The target was a PqqD family protein of the HPr-rel-A system from Bowdeniella, possibly a single domain of it.

Target sequence: MDRKYSALPWASEFDGSTLWVAPLPQGPVLQLDGVAPSILQVLSESPEPLNVNELIDSLEGAGLPVPEEAHDQVRAFLESAVTYEIVAVTAAG

Starting nanobody, numbered sequentially along the chain: QVQLVESGGGLVQAGGSLRLSCAASGLLSSIKAMGWFRQAPGKEREFVAAILNGGMYEYADSVKGRFTISRDNSKNTQYLQMNSLKPEDTAVYYCAASNSLRVKYPSDWDYWGQGTQVTVSS

Co-folded model of the target and the binder:
């Protein structure tokens, strides 16, 4: 089954150099770096859940290259974000 | 088996800076989080900061904006840069690693270093 990801409710704050996010209604405040903020933006703007390949395609379409050696980092972020309830995962029907 | 060795502790005046290092060795492929805890005399060990796989970082409220955790994967070493140090930062600092991403409490962490003393004088 192909896993699909979607953004859950989250709050953010940019302090001039660092993006901070927290799951709503409660949870720890987390710092994101690398492509992680862009992943959340793409998922938040998407009308449908996306699998990893669709997400990478969207990032590249937005001008953010994701070379093959970075695919594992995208997958690792998604696992962490699901664990911290910033992203939801579902099996594709 | 994972071994963690801290270094970089010492005595510093308030307002000063220190950088702690934690070198990791052994079977590292299952590690999903690395981080720092600290323990002041008479207090429980408390969370300071963590790096989670995939570029996610967590900090305790008391250190945000002053401490920065980072990792050099080529050396299997993580660092805690501590700026604007205060007397209340005085503690033994412990490096830790976990096979799990949910890492709020000390019991969630699988491997620990020996600790390094940080003393901040007023």
């Amino acid at each position: 089954m192909d896993r699909k990801y979607s953004a859950l409710p989250w709050a953010s704050e940019f302090d001039g150099s660092t993006l901070w996010v927290a799951p709503l209604p409660q949870g720890p405040v987390l710092q994101l770096d690398g492509v992680a903020p862009s992943i959340l933006q793409v998922l938040s703007e998407s009308p449908e859940p996306l699998n990893v390949n669709e997400l990478i395609d969207s990032l590249e379409g937005a001008g953010l290259p994701v070379p093959e050696e970075a695919h594992d980092q995208v997958r690792a972020f998604l696992e962490s974000a699901v664990t911290y309830e910033i992203v939801a995962v579902t099996a594709a029907g | 088996q994972v071994q963690l060795v801290e270094s970089g502790g010492g005595l510093v005046q308030a307002g000063g800076s220190l950088r702690l290092s934690c070198a990791a060795s052994g079977l590292l492929s299952s590690i999903k989080a690395m981080g720092w805890f600290r323990q002041a005399p008479g207090k429980e060990r408390e969370f300071v900061a963590a790096i989670l796989n995939g570029g996610m970082y967590e900090y305790a409220d008391s250190v945000k904006g002053r401490f920065t955790i980072s990792r050099d994967n080529s050396k299997n070493t993580q660092y805690l840069q501590m700026n604007s140090l205060k007397p209340e930062d005085t503690a033994v600092y412990y490096c830790a690693a976990s096979n799990s991403l949910r890492v709020k409490y000390p019991s969630d962490w699988d491997y620990w270093g020996q600790g390094t003393q940080v003393t901040v004088s007023s």

All structures and binding effects described here were predicted by computation, and none was measured experimentally.

The first round made Gly55Lys in the nanobody's CDR2, where the glycine had formed a main-chain hydrogen bond with the backbone of target Asp33. The variant ranked lower than the starting design, which remained the reference. The lysine kept that bond and lay against target Asp33 and Phe77. There was evidently room for a side chain, but a charged one may have been a poor match for the aromatic surface.

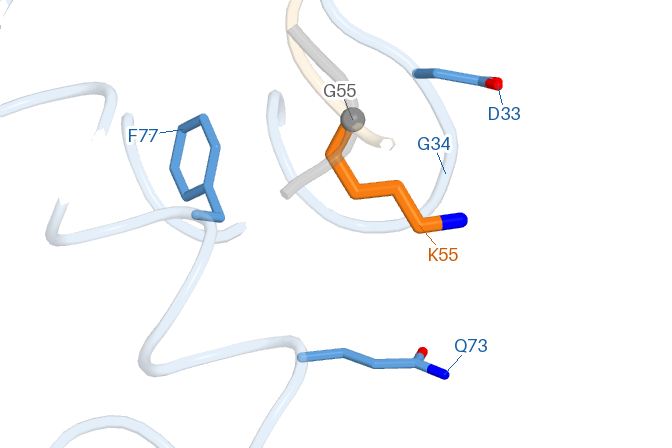
Gly55Lys near target Asp33, Gly34, Gln73 and Phe77, with the old side chain in gray, the new one in orange and target residues in blue. These views use one predicted model apiece and draw its polar contacts as dashes; some don't hold up in repeat predictions, and the text doesn't count them.

Round two combined Leu52Gly and Glu58Asn in CDR2 with Arg102Asp in CDR3. The leucine had rested on target Tyr84, the glutamate on Pro28 and Leu30, and the arginine on Thr83, whose backbone it hydrogen-bonded. Predicted affinity fell sharply, and the complex could not be modelled reliably. Stripping hydrophobic cover from Tyr84 and reversing a charge were both plausible causes, but could not be separated.

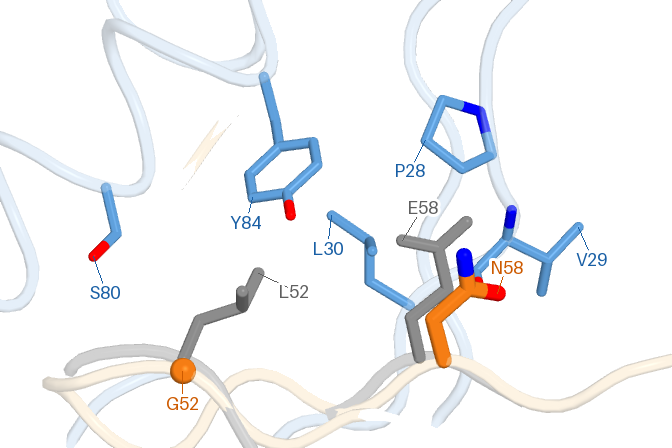
Glu58Asn and Leu52Gly, with target Pro28, Val29, Leu30, Ser80 and Tyr84.

Next came Leu52Trp, Tyr57Arg and Val103Tyr. Leu52 had leaned on target Tyr84, which Val103 in CDR3 only grazed. Tyr57 in CDR2 had paired its backbone with target Gln31, lain against Gln31 and Asp33, and hydrogen-bonded to Asp33. This design ranked far lower and gave no trustworthy binding mode. Two larger aromatics near Tyr84 may have crowded the site, although the arginine could also have contributed.

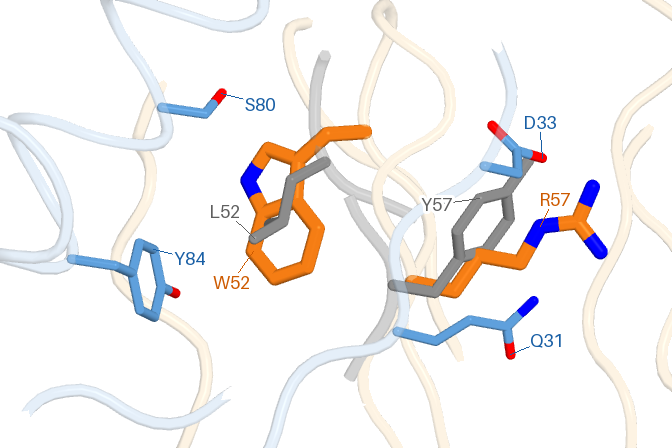
Tyr57Arg and Leu52Trp, laid onto the earlier design's pose, with target Gln31, Asp33, Ser80 and Tyr84.

Round four tested Tyr59Arg alone, at a CDR2 position where the ring had sat against target Trp20. The predicted effect was negative. Arginine still reached Trp20, so the partner was unchanged; presumably a flexible, charged chain complemented the indole less well than a rigid aromatic ring did.

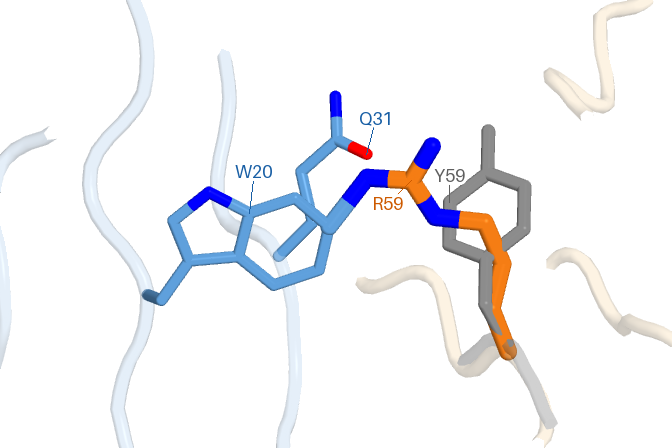
Tyr59Arg beside target Trp20 and Gln31.

Glu58Gln followed, altering the CDR2 residue that had lain over target Pro28 and Leu30. Predicted affinity rose, and this variant became the reference. Glutamine preserved both contacts and also met target Tyr84, forming a hydrogen bond with it. The amide has nearly the same shape as the carboxylate, but can donate a hydrogen bond and was probably cheaper to desolvate beside this largely nonpolar patch.

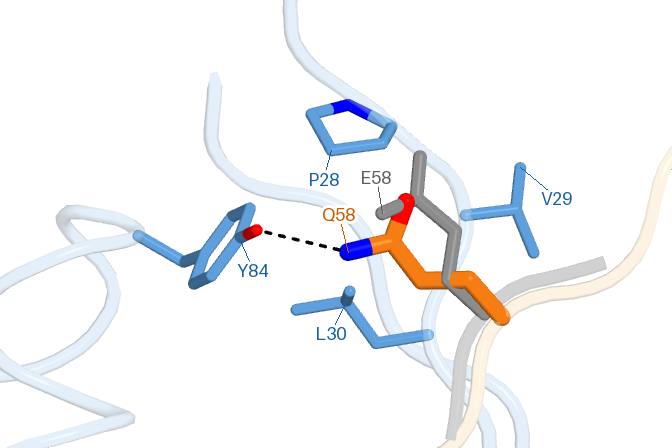
Glu58Gln with target Pro28, Val29, Leu30 and Tyr84.

Round six added Gly54Ala, Tyr57Arg and Val103Ile to that reference. Gly54 in CDR2 had only skimmed target Ala36, Gln73, Ala76 and Phe77; Tyr57 had engaged Gln31 and Asp33, and Val103 had brushed Tyr84. The combination ranked much lower. Alanine met Ala76 and Phe77, arginine made a salt bridge with Asp33, isoleucine remained peripheral, and binder Tyr59 gained a hydrogen bond to Gln31. However, the main-chain bonds from binder Asn53 to target Ser80 and from Gly55 to Asp33 disappeared, and binder Met56 left Tyr84. The new contacts seemed to have come at the expense of the loop's seating.

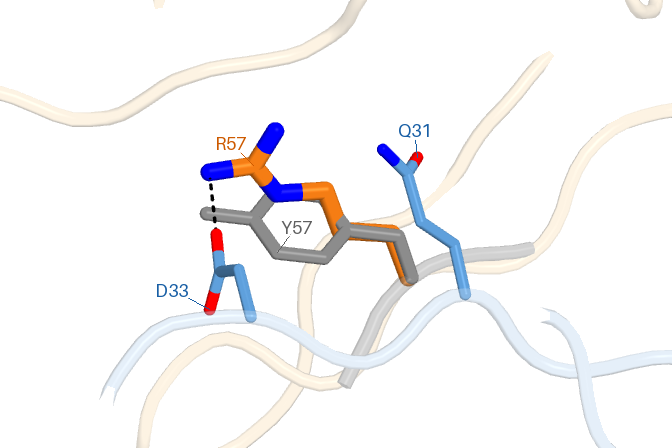
Tyr57Arg facing target Gln31 and Asp33.

In round seven, Gly54Glu alone replaced the glycine that had hovered near target Gln73, Ala76 and Phe77. Predicted affinity dropped. The glutamate touched Gln73, while binder Asn53 met Ala76 and the backbone of Val103 bonded to Tyr84. In exchange, Asn53 lost its main-chain bond to Ser80, Met56 its contact with Tyr84, and Gln58 its hydrogen bond to that tyrosine. Accommodating a side chain here apparently shifted the neighbours.

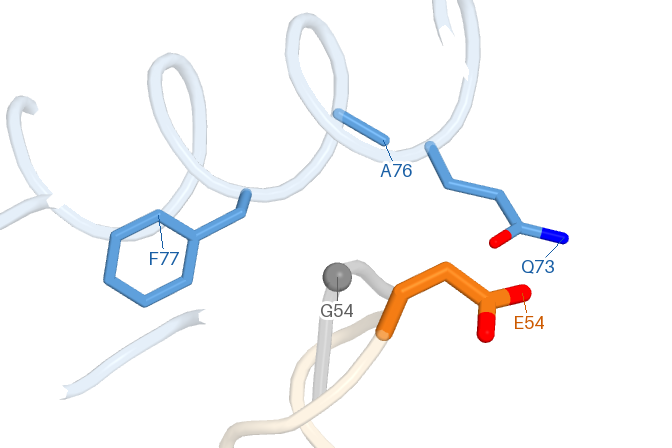
Gly54Glu with target Gln73, Ala76 and Phe77.

Gly54Thr then put a smaller, branched residue at the same lightly contacting spot beside the target's helix. The predicted effect was strongly negative, with no dependable placement of the nanobody. Losing glycine's backbone freedom may have mattered, but there were no contacts to explain why threonine cost so much.

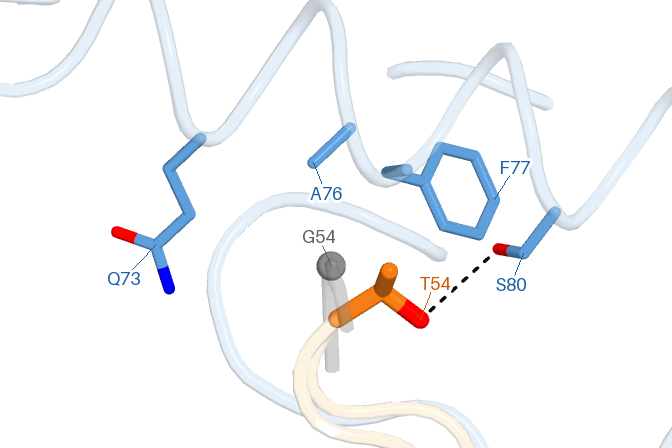
Gly54Thr near target Gln73, Ala76, Phe77 and Ser80.

Round nine brought together Gly54Ala, Tyr57Asn and Leu101Val. The glycine had been close to target Phe77, and the tyrosine against Gln31 and Asp33. Leu101 in CDR3 had covered target Glu79, Ser80 and Thr83, with its backbone bonded to Tyr84. The design ranked well below the reference. Alanine touched Gln73, Ala76 and Phe77, and asparagine hydrogen-bonded to Gln31 and Asp33. The shorter valine kept the backbone bond but covered only Thr83. Binder Asn53 again lost its bond to Ser80, and Met56 left Tyr84, so a displaced CDR2 and reduced helix coverage may both have counted.

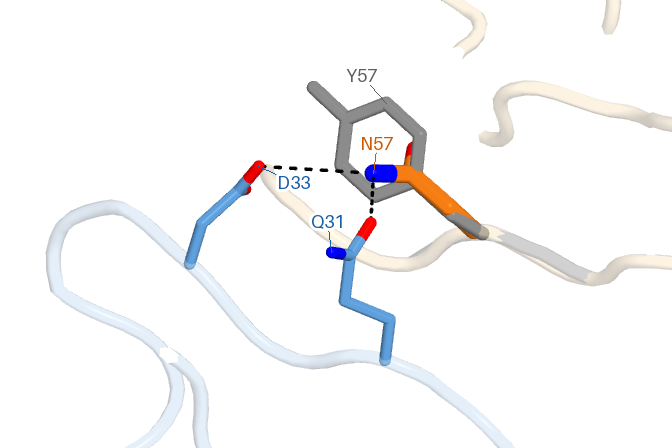
Tyr57Asn with target Gln31 and Asp33.

The tenth round tried Gly55Phe, at the glycine whose contribution had been its backbone bond to target Asp33. It ranked higher and was adopted as the reference, with Gln58 retained. The bond survived, and the ring spread across target Asp33, Gly34, Val35 and Gln73, although binder Tyr57 gave up its hydrogen bond to Asp33. Given the lysine result, the likely benefit was burying this surface under a flat, uncharged group, and not simply adding bulk.

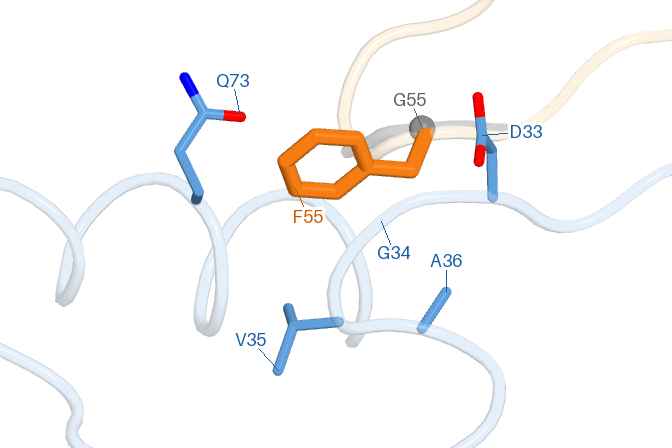
Gly55Phe with target Asp33, Gly34, Val35, Ala36 and Gln73.

Leu52Ile, Tyr57Ile and Tyr59Trp were then made together. The old residues had contacted target Tyr84, the Gln31 and Asp33 pair, and Trp20, respectively. Predicted affinity declined. Ile52 still met Tyr84, Ile57 held Gln31 but not Asp33, and Trp59 stayed on Trp20 while hydrogen-bonding to Gln31. Binder Asn53 traded its main-chain bond to Ser80 for interactions with Ala76, and Phe55 exchanged its side-chain contact with Asp33 for one with Phe77. These mixed changes did not identify a culprit.

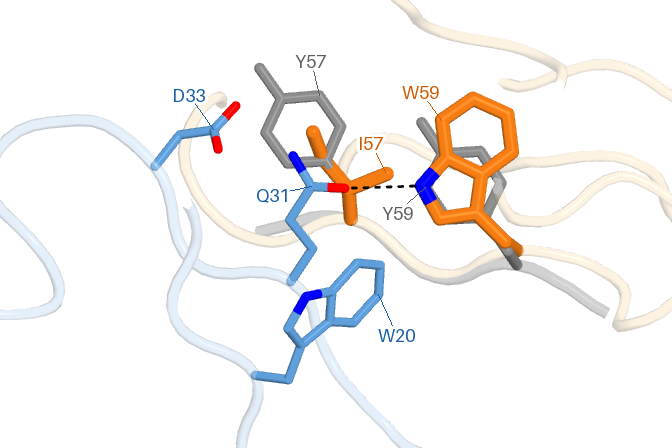
Tyr57Ile and Tyr59Trp with target Trp20, Gln31 and Asp33.

Round twelve introduced Gly54Leu, Tyr59Ser and Leu101Ser. The glycine had been near target Gln73, the tyrosine on Trp20, and the leucine across Glu79, Ser80 and Thr83. The predicted effect was large and negative. Leu54 reached Gln73, but Ser59 abandoned Trp20 for a hydrogen bond to Gln31, and Ser101 scarcely reached Thr83 and Tyr84. The salt bridge from Lys32 in CDR1 to target Glu79 also broke. Small polar residues probably could not replace the surface that the larger side chains had buried.

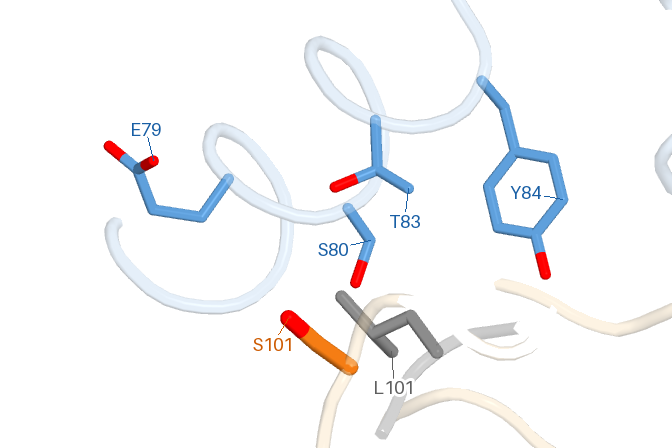
Leu101Ser with target Glu79, Ser80, Thr83 and Tyr84.

Leu52Arg, Leu101Glu and Arg102Asn made up round thirteen. Leu52 had lain on target Tyr84 and Leu101 along the helix from Glu79 to Thr83, while Arg102 made only glancing contact with Tyr84 in this reference. The variant ranked far lower, and its docking was too uncertain to interpret. Charging both leucine positions was a likely problem, especially with a glutamate introduced near target Glu79, but no mutation was isolated.

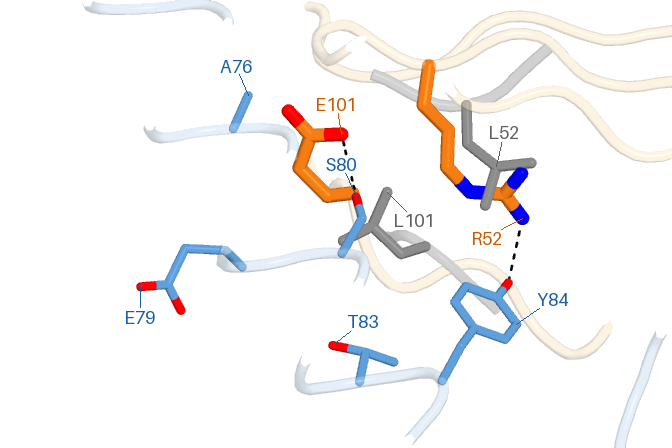
Leu101Glu and Leu52Arg with target Ala76, Glu79, Ser80, Thr83 and Tyr84.

Round fourteen made Gly54Val alone, where the glycine had sat loosely by target Ala36, Gln73, Ala76 and Phe77. Predicted affinity fell. Valine contacted Gln73, binder Phe55 reached Ala36, and Asn53 met Ala76 and replaced its main-chain bond to Ser80 with a side-chain one. Met56 lost target Tyr84 and Gln58 lost Pro28. In this background, the loop's adjustment apparently cost more than the valine supplied.

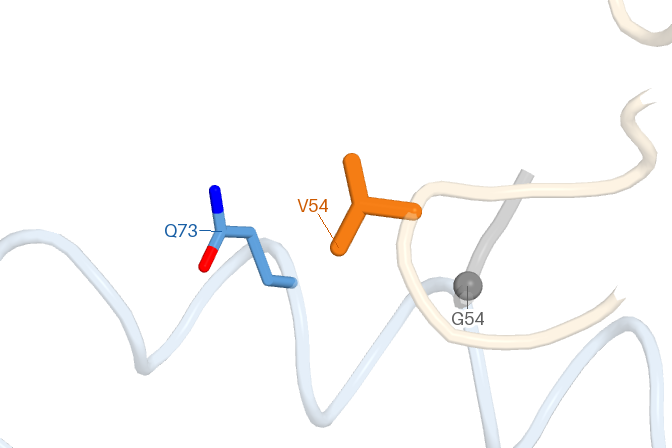
Gly54Val beside target Gln73, with the old binder laid onto the new pose.

Asp110Asn came next, at a CDR3 position that had no persistent contact with the target. The ranking was essentially unchanged, and the reference was kept. Asparagine made no lasting contact either, consistent with this charge mattering little to the modelled interface.

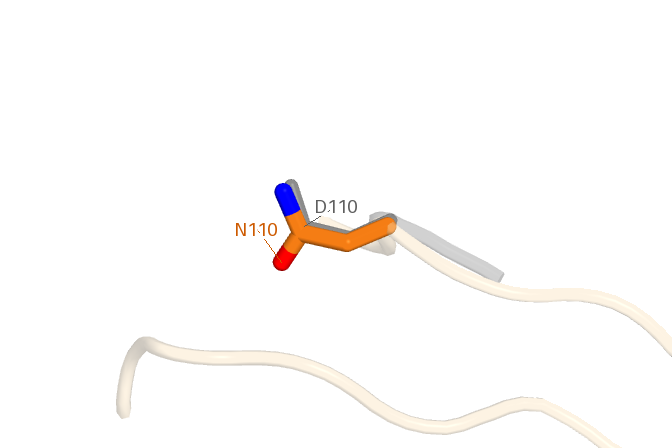
Asp110Asn, with no target residue close enough to be drawn.

Round sixteen combined Gly54Val, Tyr57Ile and Asp110Asn. The glycine had skirted target Gln73, the tyrosine had lain against Gln31 and Asp33, and the aspartate had been away from the interface. The predicted effect was positive, and all three entered the reference. Val54 touched Gln73, Ile57 kept the backbone pairing and side-chain contact with Gln31, and Asn110 remained unengaged. Binder Leu52 took over from Asn53 in making a main-chain bond to Ser80, Asn53 bonded to the backbone of Ala76, and Lys32 settled against Glu79. Met56 lost Phe77, and Gln58 its bond to Tyr84.

None of these mutations had helped in its earlier setting, so the gain belonged to the combination. Perhaps the smaller residue at 57 let the loop settle around the valine.

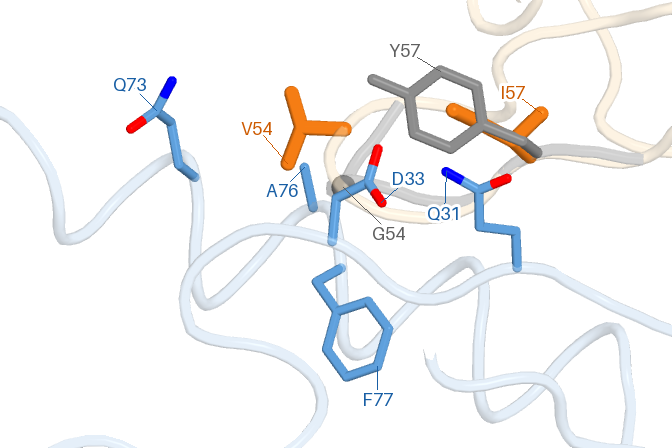
Tyr57Ile and Gly54Val with target Gln31, Asp33, Gln73, Ala76 and Phe77.

Round seventeen applied Leu52Val, Val54Asp and Gln58Glu. The leucine had contacted target Tyr84 and bonded through its backbone to Ser80, the valine had touched Gln73, and the glutamine had covered Pro28 and Leu30. Predicted affinity plunged, leaving no credible model of the complex. Gln58Glu reversed an earlier gain, and a second carboxylate and a shorter residue at 52 may have compounded the loss against this acidic target.

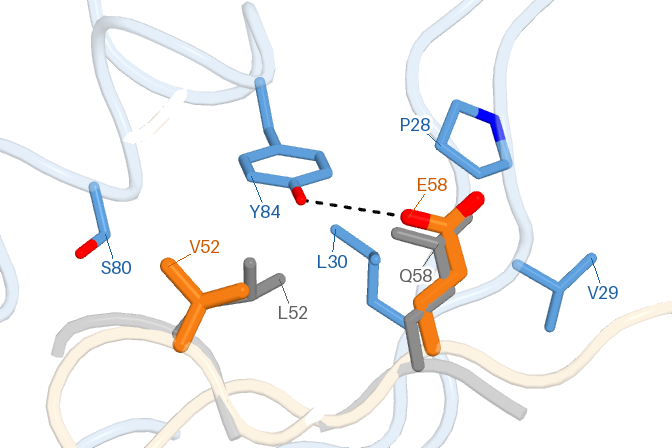
Gln58Glu and Leu52Val with target Pro28, Val29, Leu30, Ser80 and Tyr84.

The best design was therefore that of round sixteen, carrying Gly54Val, Gly55Phe, Tyr57Ile, Glu58Gln and Asp110Asn. It ranked far higher than the start, and its interface was predicted with confidence.

Final sequence: QVQLVESGGGLVQAGGSLRLSCAASGLLSSIKAMGWFRQAPGKEREFVAAILNVFMIQYADSVKGRFTISRDNSKNTQYLQMNSLKPEDTAVYYCAASNSLRVKYPSDWNYWGQGTQVTVSS

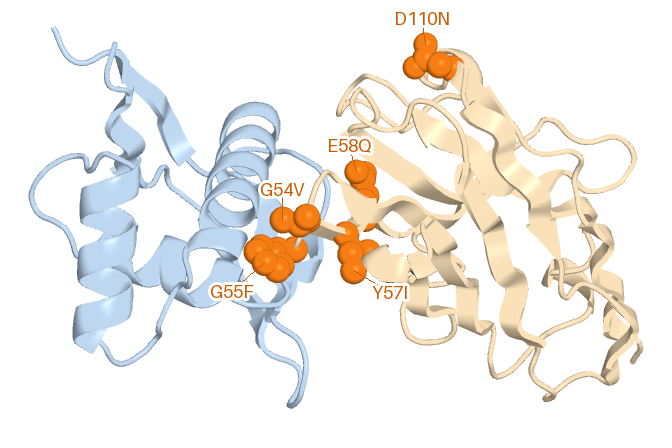
The whole final complex, with the target in pale blue, the binder in pale orange and side chains that differ from the start as orange spheres.

Overall, the predictions favored a CDR2 anchored by main-chain bonds from binder positions 55 and 57 to target Asp33 and Gln31, with mostly uncharged side chains around them. The clearest preferences were phenylalanine at 55, over the target's Asp33 to Ala36 segment, Gln73 and Phe77; glutamine at 58, beside Pro28 and Leu30; and tyrosine over arginine at 59, against Trp20. Met56, never varied, sat among target Leu30, Leu32, Ser80, Ala81 and Tyr84.

Along the target's helix, the favored design kept Leu52 on Tyr84 and Leu101 across Glu79, Ser80 and Thr83, although those leucines were only ever replaced alongside other mutations. Polar support came from binder Lys32 pairing with Glu79, Asn53 bonding to Ala76, Glu79 and Ser80, and Arg102 bonding to the backbone of Thr83.

The predictions disfavored introducing charge at 54, 55, 58 or 59, and every combination that shrank or charged those leucines. Position 54 was best left as glycine, except when valine came with Ile57 and Asn110. Extra contacts at a mutated residue were not enough: they tended to be favored only when the rest of CDR2 stayed well seated.